The chemical problem was one of mixed company. The site, a patch of helix and loop on a plasmid protein from Enterobacterales, set greasy side chains among polar and charged ones. A nanobody had to cover the former while leaving the latter either a partner or access to water.

The target sequence: MKKVENSLLIMVAILILSGCKEEVKSYAWYSEHQEETYQTYKKCKEKGEGGNNCNNAYRAAVNFSNELLYPKEVSDKFTALLK

The starting nanobody: QVQLVESGGGLVQPGGSLRLSCAASGFTLSSFHNYWVRQAPGKGPEWLSHMNSDGSYIKYTDSVKGRFTISRDNAKNTLYLQMNSLKPDDTAVYYCVADTYSGEFIYYWGQGTQVTVSS

Predicted structure:
């Protein structure tokens, strides 16, 4: 179920262009999907977007920047994103 | 309403000390993992210290180990960071964080408290 939900990102992009609202993913979901967190927050930051989905991605990105919890490869990547 | 409010920052000379406070309201701080994080202009966040919910586990990043001490007063619902032997590189805005690691995440970056160490 979770991994199948990631395959819907293309469908969500089409719906955004038609004015449909993107499915909001939880902080817990983003915490399990490191790459999707990175790409989602990067997009949110570039567009100046808010809302629950962007906030959840942001919160997970901040957590991944935590060198006390994650390997330096991960924490450095997200620390750079959050500059 | 859930809130974390940092205070105790200021201007200090190198080698000086400051004690930061983080008062929590609307929730019990010791039900969460607690952190201190700082961010200097043009840099990403630097996670300094971690205290787990019951206080039995404490960790520090290498740059502050031996100089900074995290503590919590559960009766006052307040987290502290004692900062000794301050260096110009410690200049930043300091934030406290409460985090559950799962489920609905309550996460506050208030306005923070500015610490400036003049060289």
């Amino acid at each position: 179920m979770k991994k199948v939900e990631n395959s819907l990102l293309i469908m969500v992009a089409i719906l955004i262009l038609s004015g449909c609202k993107e499915e909001v993913k939880s902080y817990a979901w983003y915490s399990e999907h490191q790459e999707e967190t990175y790409q989602t927050y990067k997009k949110c930051k570039e567009k100046g977007e808010g809302g629950n989905n962007c906030n959840n991605a942001y919160r997970a990105a901040v957590n991944f920047s935590n060198e006390l919890l994650y390997p330096k490869e991960v924490s450095d990547k997200f620390t750079a994103l959050l500059k | 309403q859930v809130q974390l409010v940092e205070s105790g920052g200021g201007l200090v000379q190198p080698g000086g000390s400051l004690r930061l406070s983080c008062a929590a309201s609307g929730f019990t701080l010791s039900s969460f993992h607690n952190y201190w994080v700082r961010q200097a202009p043009g840099k990403g966040p630097e996670w300094l210290s971690h205290m787990n919910s019951d206080g039995s586990y404490i960790k520090y990043t290498d740059s502050v180990k031996g100089r900074f001490t995290i503590s919590r007063d559960n009766a006052k619902n307040t987290l502290y960071l004692q900062m000794n032997s301050l260096k110009p590189d410690d200049t930043a805005v300091y934030y406290c964080v409460a985090d559950t690691y799962s489920g609905e995440f309550i996460y506050y970056w208030g306005q923070g408290t500015q610490v400036t160490v003049s060289s």

Positions were numbered sequentially along each chain, without an antibody numbering scheme. All structures and binding effects were computed rather than measured, and they may be mistaken.

At the start, the binder's framework did much of the touching. P45 lay against target L82, W109 against target V62, and W47 against target V62, N66 and L68. W47 also hydrogen-bonded to target S65, as did T61 to target E67, although binder E46 sat close to that same negative charge. K59 in CDR2 rested on target L68, while CDR3 reached target Y27, R59 and L69. This design was our first reference, the best so far, on which each variant was built until another displaced it.

## Variant 1

On the matter of Y35R and Y107W, predicted binding suffered. Y35 in CDR1 had grazed target N66 and L69, and Y107 in CDR3 had rested on target R59. The variant yielded no reliable pose, so we could not tell whether the new charge or the larger ring was responsible.

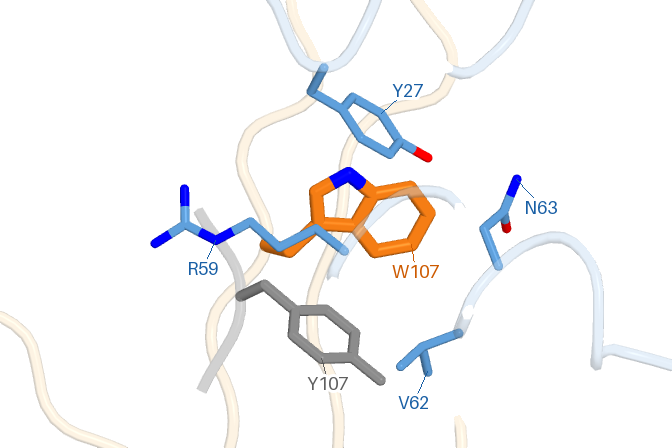
Y107W near target Y27, R59, V62 and N63, with the old side chain gray, the new one orange and target residues blue. In every panel, a dashed line is a polar contact in that particular model; the text goes by what most predictions agree on, which may be fewer bonds.

## Variant 2

When introduced into this binder, K59R, Y101S and F105I impaired predicted binding. The original residues had lain against target L68, L69 and Y27, respectively, and the backbone of F105 had hydrogen-bonded to target R59. Losing two aromatic rings may have cost nonpolar coverage, but there was no dependable pose to check.

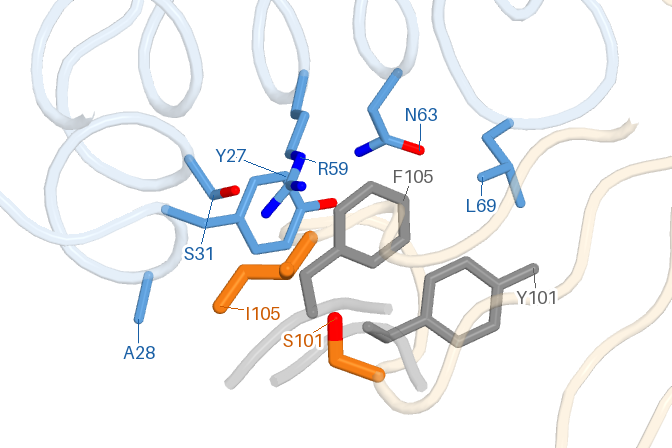
F105I and Y101S with target Y27, A28, S31, R59, N63 and L69.

## Variant 3

Of the two, the reference and the Y35T/Y101R variant, the better predicted binder was the reference, by a wide margin. Both tyrosines had been within reach of target L69. A small polar residue and a charged one were plausibly poor company for a leucine, although again the pose was uncertain.

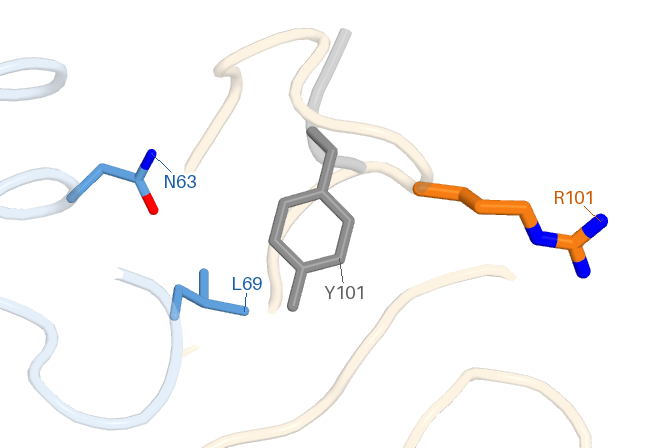
Y101R beside target N63 and L69.

## Variant 4

For predicted binding, Y101F with Y107T was roughly neutral. F101 covered target L69 as the tyrosine had, suggesting that this contact needed no hydroxyl. Position 107 traded packing on target R59 for a hydrogen bond to target Y27, and binder F105 picked up target S31. With no net gain, we kept the reference.

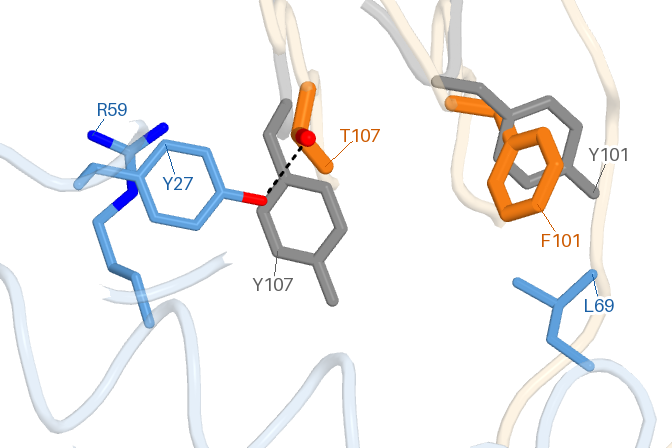
Y107T and Y101F with target Y27, R59 and L69.

## Variant 5

The annotation for Y35W, G103K and F105M read affinity-enhancing, as a prediction. Where tyrosine had only brushed the target, W35 lay against target N66, L68 and L69, probably because its broader ring could span that loop. In CDR3, K103 came within glancing reach of target E32, and M105 stayed on target Y27 but lacked the backbone hydrogen bond to target R59. Tryptophan offered the most visible explanation, though it was not tested alone. This variant became the reference.

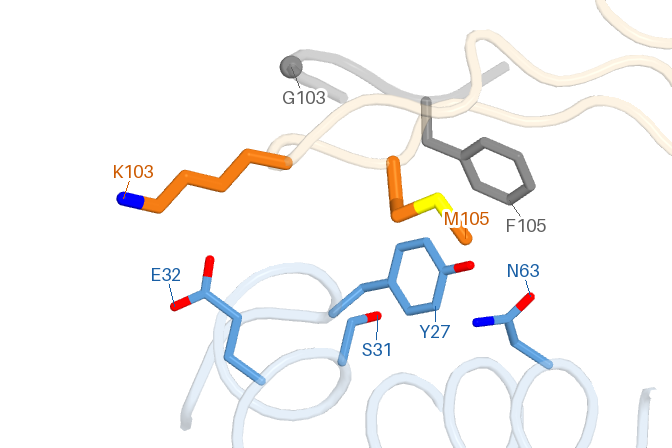
F105M and G103K with target Y27, S31, E32 and N63.

## Variant 6

Were the binder to take on K103E and M105F, the models said, the result would be a loss of binding. K103 had been near target A28 and E32, and M105 against target Y27. A glutamate might have been repelled by target E32, but without a trustworthy pose we could not separate that from the returning phenylalanine.

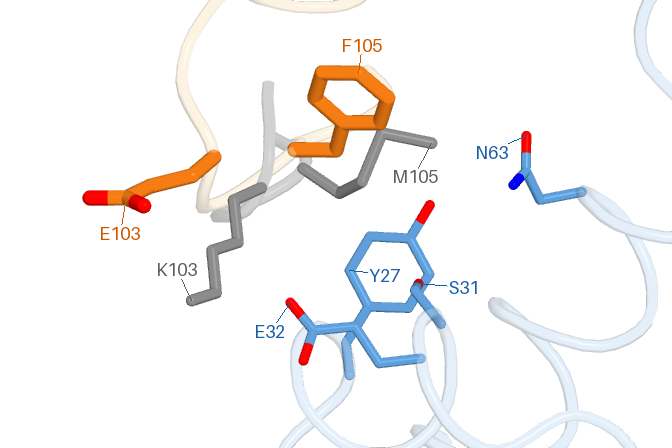
M105F and K103E with target Y27, S31, E32 and N63.

## Variant 7

On the matter of K103R and E104I, predicted binding improved. R103 still only skimmed target E32. Next door in CDR3, E104 had scarcely reached target A28, whereas I104 settled against both A28 and E32, and binder M105 gained target L69. Exchanging an acid for a hydrocarbon probably suited a surface made of an alanine and a glutamate. Both replacements went into the new reference, in which M105 made a backbone hydrogen bond to target Y27 and Y107 rested on target N63.

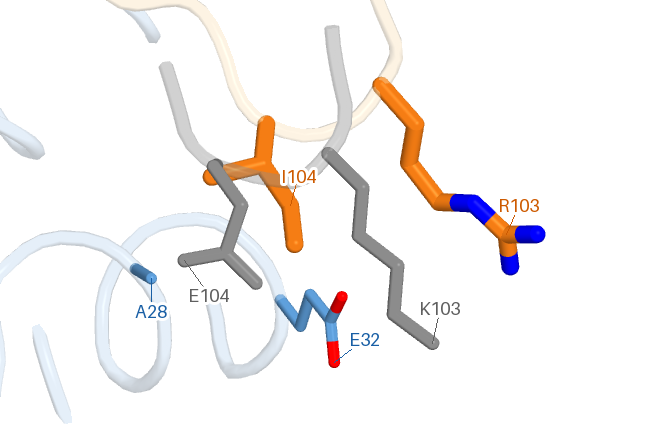
E104I and K103R facing target A28 and E32.

## Variant 8

When introduced into this binder, I104L and Y107L weakened predicted binding. Neither leucine held a consistent contact, so the packing on target A28, E32 and N63 disappeared, and binder M105 left target L69. Leucine is about as greasy as isoleucine but branches farther from the backbone, which hinted that shape mattered at 104.

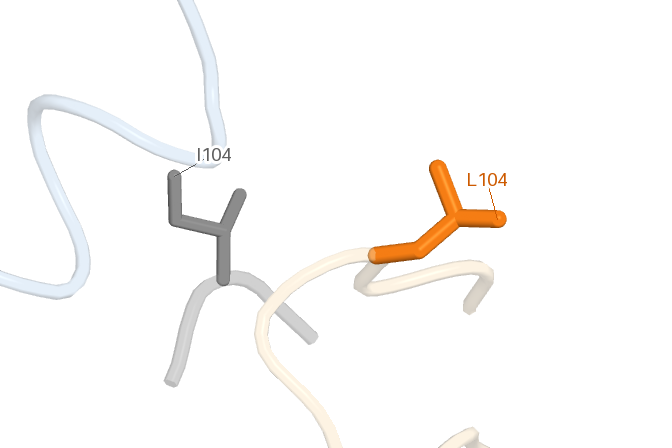
I104L, with no target residue near enough to be drawn.

## Variant 9

Between the reference and the R103Y/Y107L variant, the better predicted binder was the reference. Y103 lay more fully against target E32 than arginine had, but offered no positive charge. L107 merely grazed target Y27, R59 and N63, and binder M105 again lost target L69. Since this variant shared Y107L with the previous one, suspicion fell on that replacement, without proof.

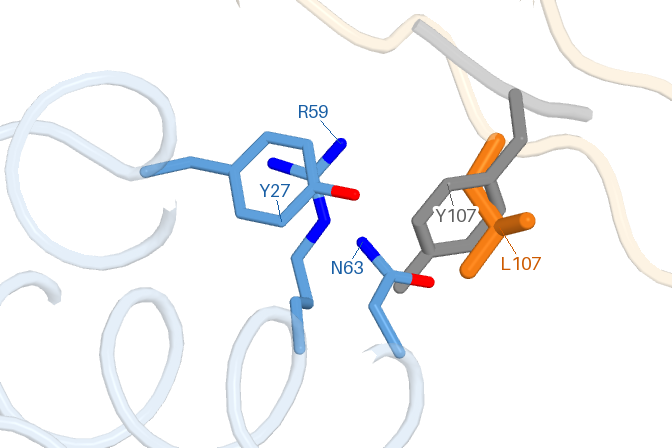
Y107L with target Y27, R59 and N63.

## Variant 10

For predicted binding, W35L with M105Q was strongly detrimental. L35 kept only a faint touch on target N66, giving up both loop leucines. Q105 hydrogen-bonded to target Y27 and S31 but no longer covered target L69, which binder H50 now reached. Binder I104 left target A28, and Y107 moved from target N63 to R59. The new hydrogen bonds apparently could not repay the lost packing.

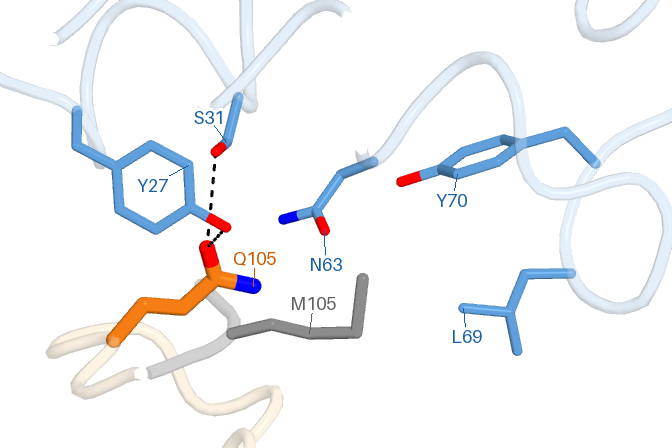
M105Q among target Y27, S31, N63, L69 and Y70.

## Variant 11

The predicted annotation for R103D and M105L was affinity-reducing. D103 had no lasting contact, as might be expected of an acid placed near target E32. L105 kept the backbone hydrogen bond to target Y27 and packed against Y27 and N63 instead of L69. Either change could have contributed.

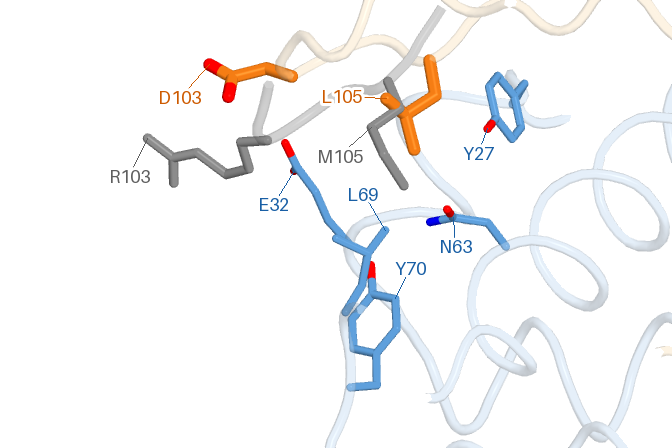
M105L and R103D with target Y27, E32, N63, L69 and Y70.

## Variant 12

Were the binder to take on K59R, Y101I and Y107A, the expected result would be a large loss of binding. The binder's new R59 stayed on target L68 and added a hydrogen bond to its backbone, and I101 still covered target L69. A107, however, lost target N63, and the pose shifted. Binder I104 left target A28, while M105 lost target L69 and swapped its hydrogen bond to target Y27 for packing. Perhaps the ring at 107 had helped to position CDR3.

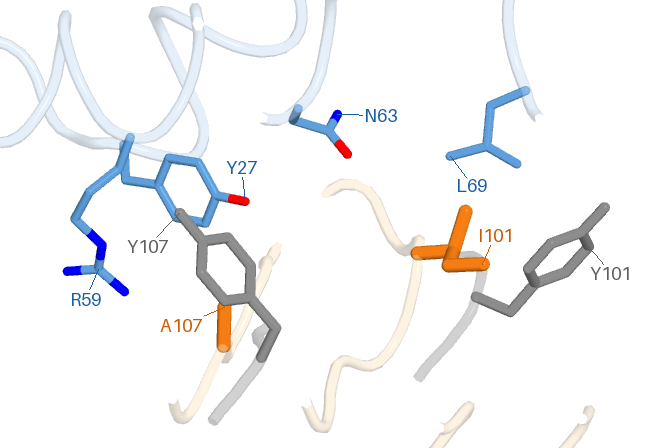
Y107A and Y101I with target Y27, R59, N63 and L69.

## Variant 13

On the matter of W35F and Y107H, predicted binding declined. F35 covered only target L69, with binder W47 taking up L68. H107 turned from target N63 to Y27, packing and hydrogen-bonding there, while binder I104 and M105 changed contacts as in the previous variant. Smaller rings, it seemed, did not reproduce the reference's fit.

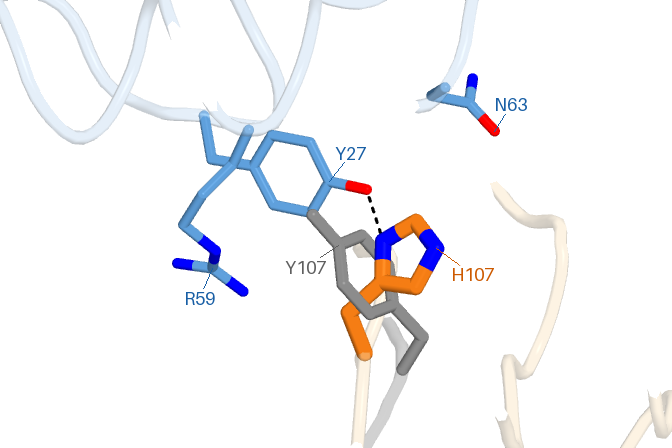
Y107H beside target Y27, R59 and N63.

## Variant 14

When introduced into this binder, Y101F and M105H greatly improved predicted binding. Their own contacts hardly explained it: both positions still lay on target L69, and 105 kept its backbone hydrogen bond to target Y27. Around them, binder I104 and I106 both gained packing on target Y27, which suggested a better-seated CDR3. Y101F had appeared in a neutral variant earlier, but with different partners, so histidine could not take sole credit. The pair entered the new reference, where R103 formed a salt bridge with target E32 and Y107 a hydrogen bond with target N63.

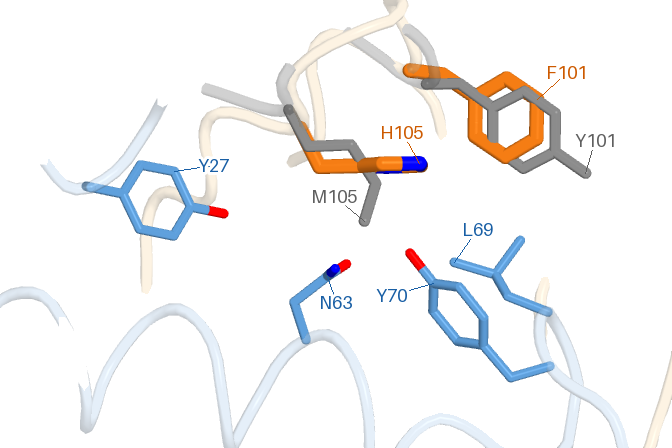
M105H and Y101F with target Y27, N63, L69 and Y70.

## Variant 15

Of the reference and the I104T/Y107F variant, the better predicted binder was by far the reference. Threonine, branched like isoleucine but smaller and more polar, held target A28 and lost Y27 and E32. F107 stayed on target N63 but had no hydroxyl for the hydrogen bond, and binder H105 slipped off target L69. Two modest trims had apparently each removed something useful.

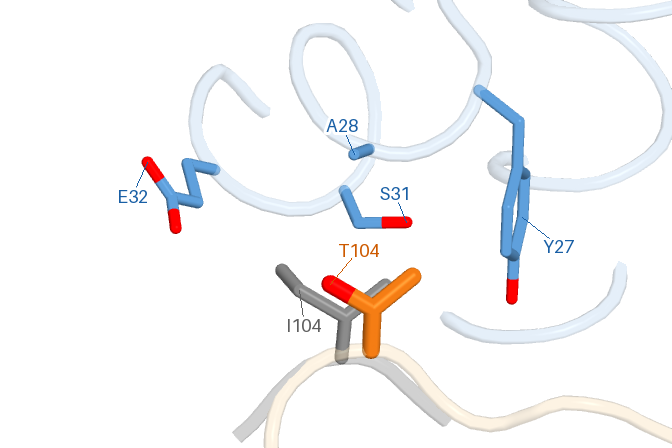
I104T with target Y27, A28, S31 and E32.

## Variant 16

For predicted binding, F101P with Y107R was highly detrimental. R107 preserved both the packing and the hydrogen bond at target N63, but P101 fell away from target L69. Binder I104 lost target Y27 and E32, and H105 traded its hydrogen bond to target Y27 for packing. Proline restricts the backbone and may have reshaped the loop.

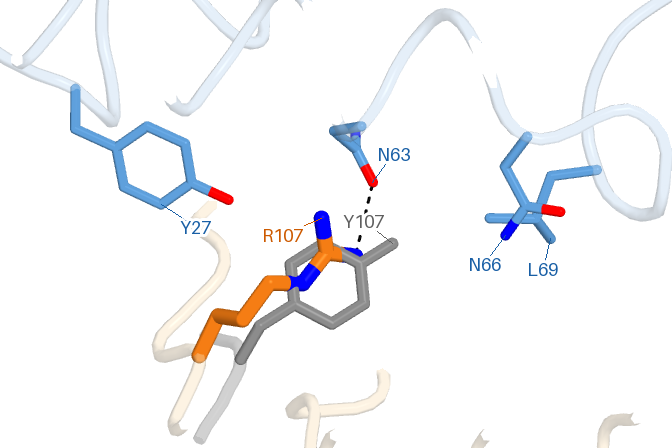
Y107R with target Y27, N63, N66 and L69.

## Variant 17

The predicted annotation for I104R, H105L and I106Y was strongly affinity-reducing. R104 retained only target A28, gaining no salt bridge with the nearby E32. L105 kept its backbone hydrogen bond but lost target L69, and Y106 only brushed the target Y27 on which isoleucine had rested. The longer side chains probably fitted this surface less closely.

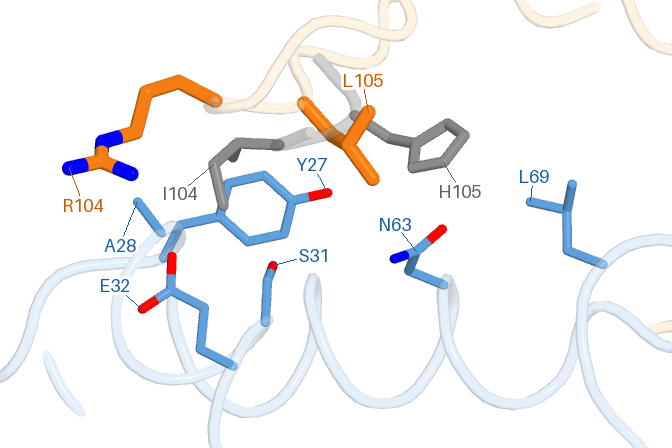
H105L and I104R with target Y27, A28, S31, E32, N63 and L69.

## Variant 18

Were the binder to take on I106L and Y107G, the computed result would be a large loss of binding. L106 came off target Y27, and G107 had no side chain to offer target N63. The damage spread along CDR3: R103 lost its salt bridge to target E32, I104 its packing on target Y27, and H105 its hydrogen bond to that tyrosine. These residues seemed to hold one another in place.

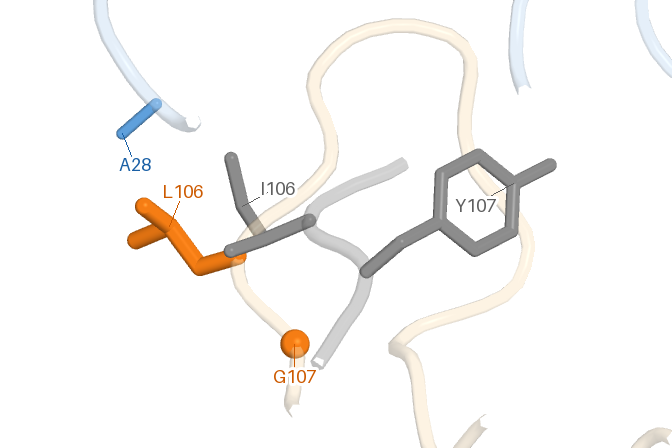
Y107G and I106L, with target A28.

## Variant 19

On the matter of W35Y, I104E and H105F, predicted binding suffered badly. All three restored starting residues. Y35 only skimmed target N66, L68 and L69, and E104 made no consistent contact. F105 lay on target Y27 and A28, without the hydrogen bond or target L69, and binder I106 lost target Y27. Although binder W47 gained target L68, keeping F101 and R103 was evidently not enough.

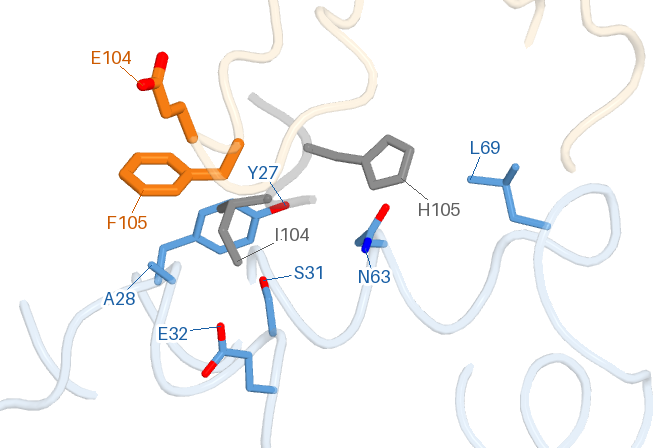
H105F and I104E with target Y27, A28, S31, E32, N63 and L69.

The best design overall was variant 14, carrying Y35W, Y101F, G103R, E104I and F105H relative to the start. It was predicted to bind far better than the starting nanobody, and its interface was modelled with confidence.

Its sequence: QVQLVESGGGLVQPGGSLRLSCAASGFTLSSFHNWWVRQAPGKGPEWLSHMNSDGSYIKYTDSVKGRFTISRDNAKNTLYLQMNSLKPDDTAVYYCVADTFSRIHIYYWGQGTQVTVSS

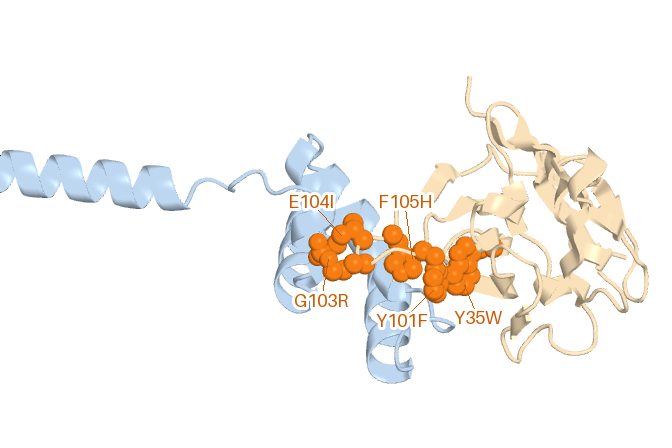
The whole final complex, with the target pale blue, the binder pale orange and the side chains that differ from the start as orange spheres.

So what did this target want from a binder? The predictions favored broad nonpolar cover for its loop: tryptophan at binder 35 across target N66, L68 and L69, with phenylalanine at 101 also on L69. Binder P45, W47, K59, T61 and W109 supplied the rest of the footing, though of these only K59 was ever varied.

Along the target's helices, the predictions favored a closely fitted CDR3. That meant arginine at 103 opposite target E32, isoleucines at 104 and 106 against target Y27, and histidine at 105, touching target L69 while its backbone bonded to Y27. Tyrosine at 107 both packed against and hydrogen-bonded to target N63.

They disfavored acids at binder 103 or 104, side chains smaller than tryptophan at 35, proline at 101, leucine in place of either isoleucine, and alanine or glycine at 107. Because replacements always came in groups, each of these preferences remained an inference. A new hydrogen bond was no guarantee of better predicted binding when it came at the expense of the surrounding packing.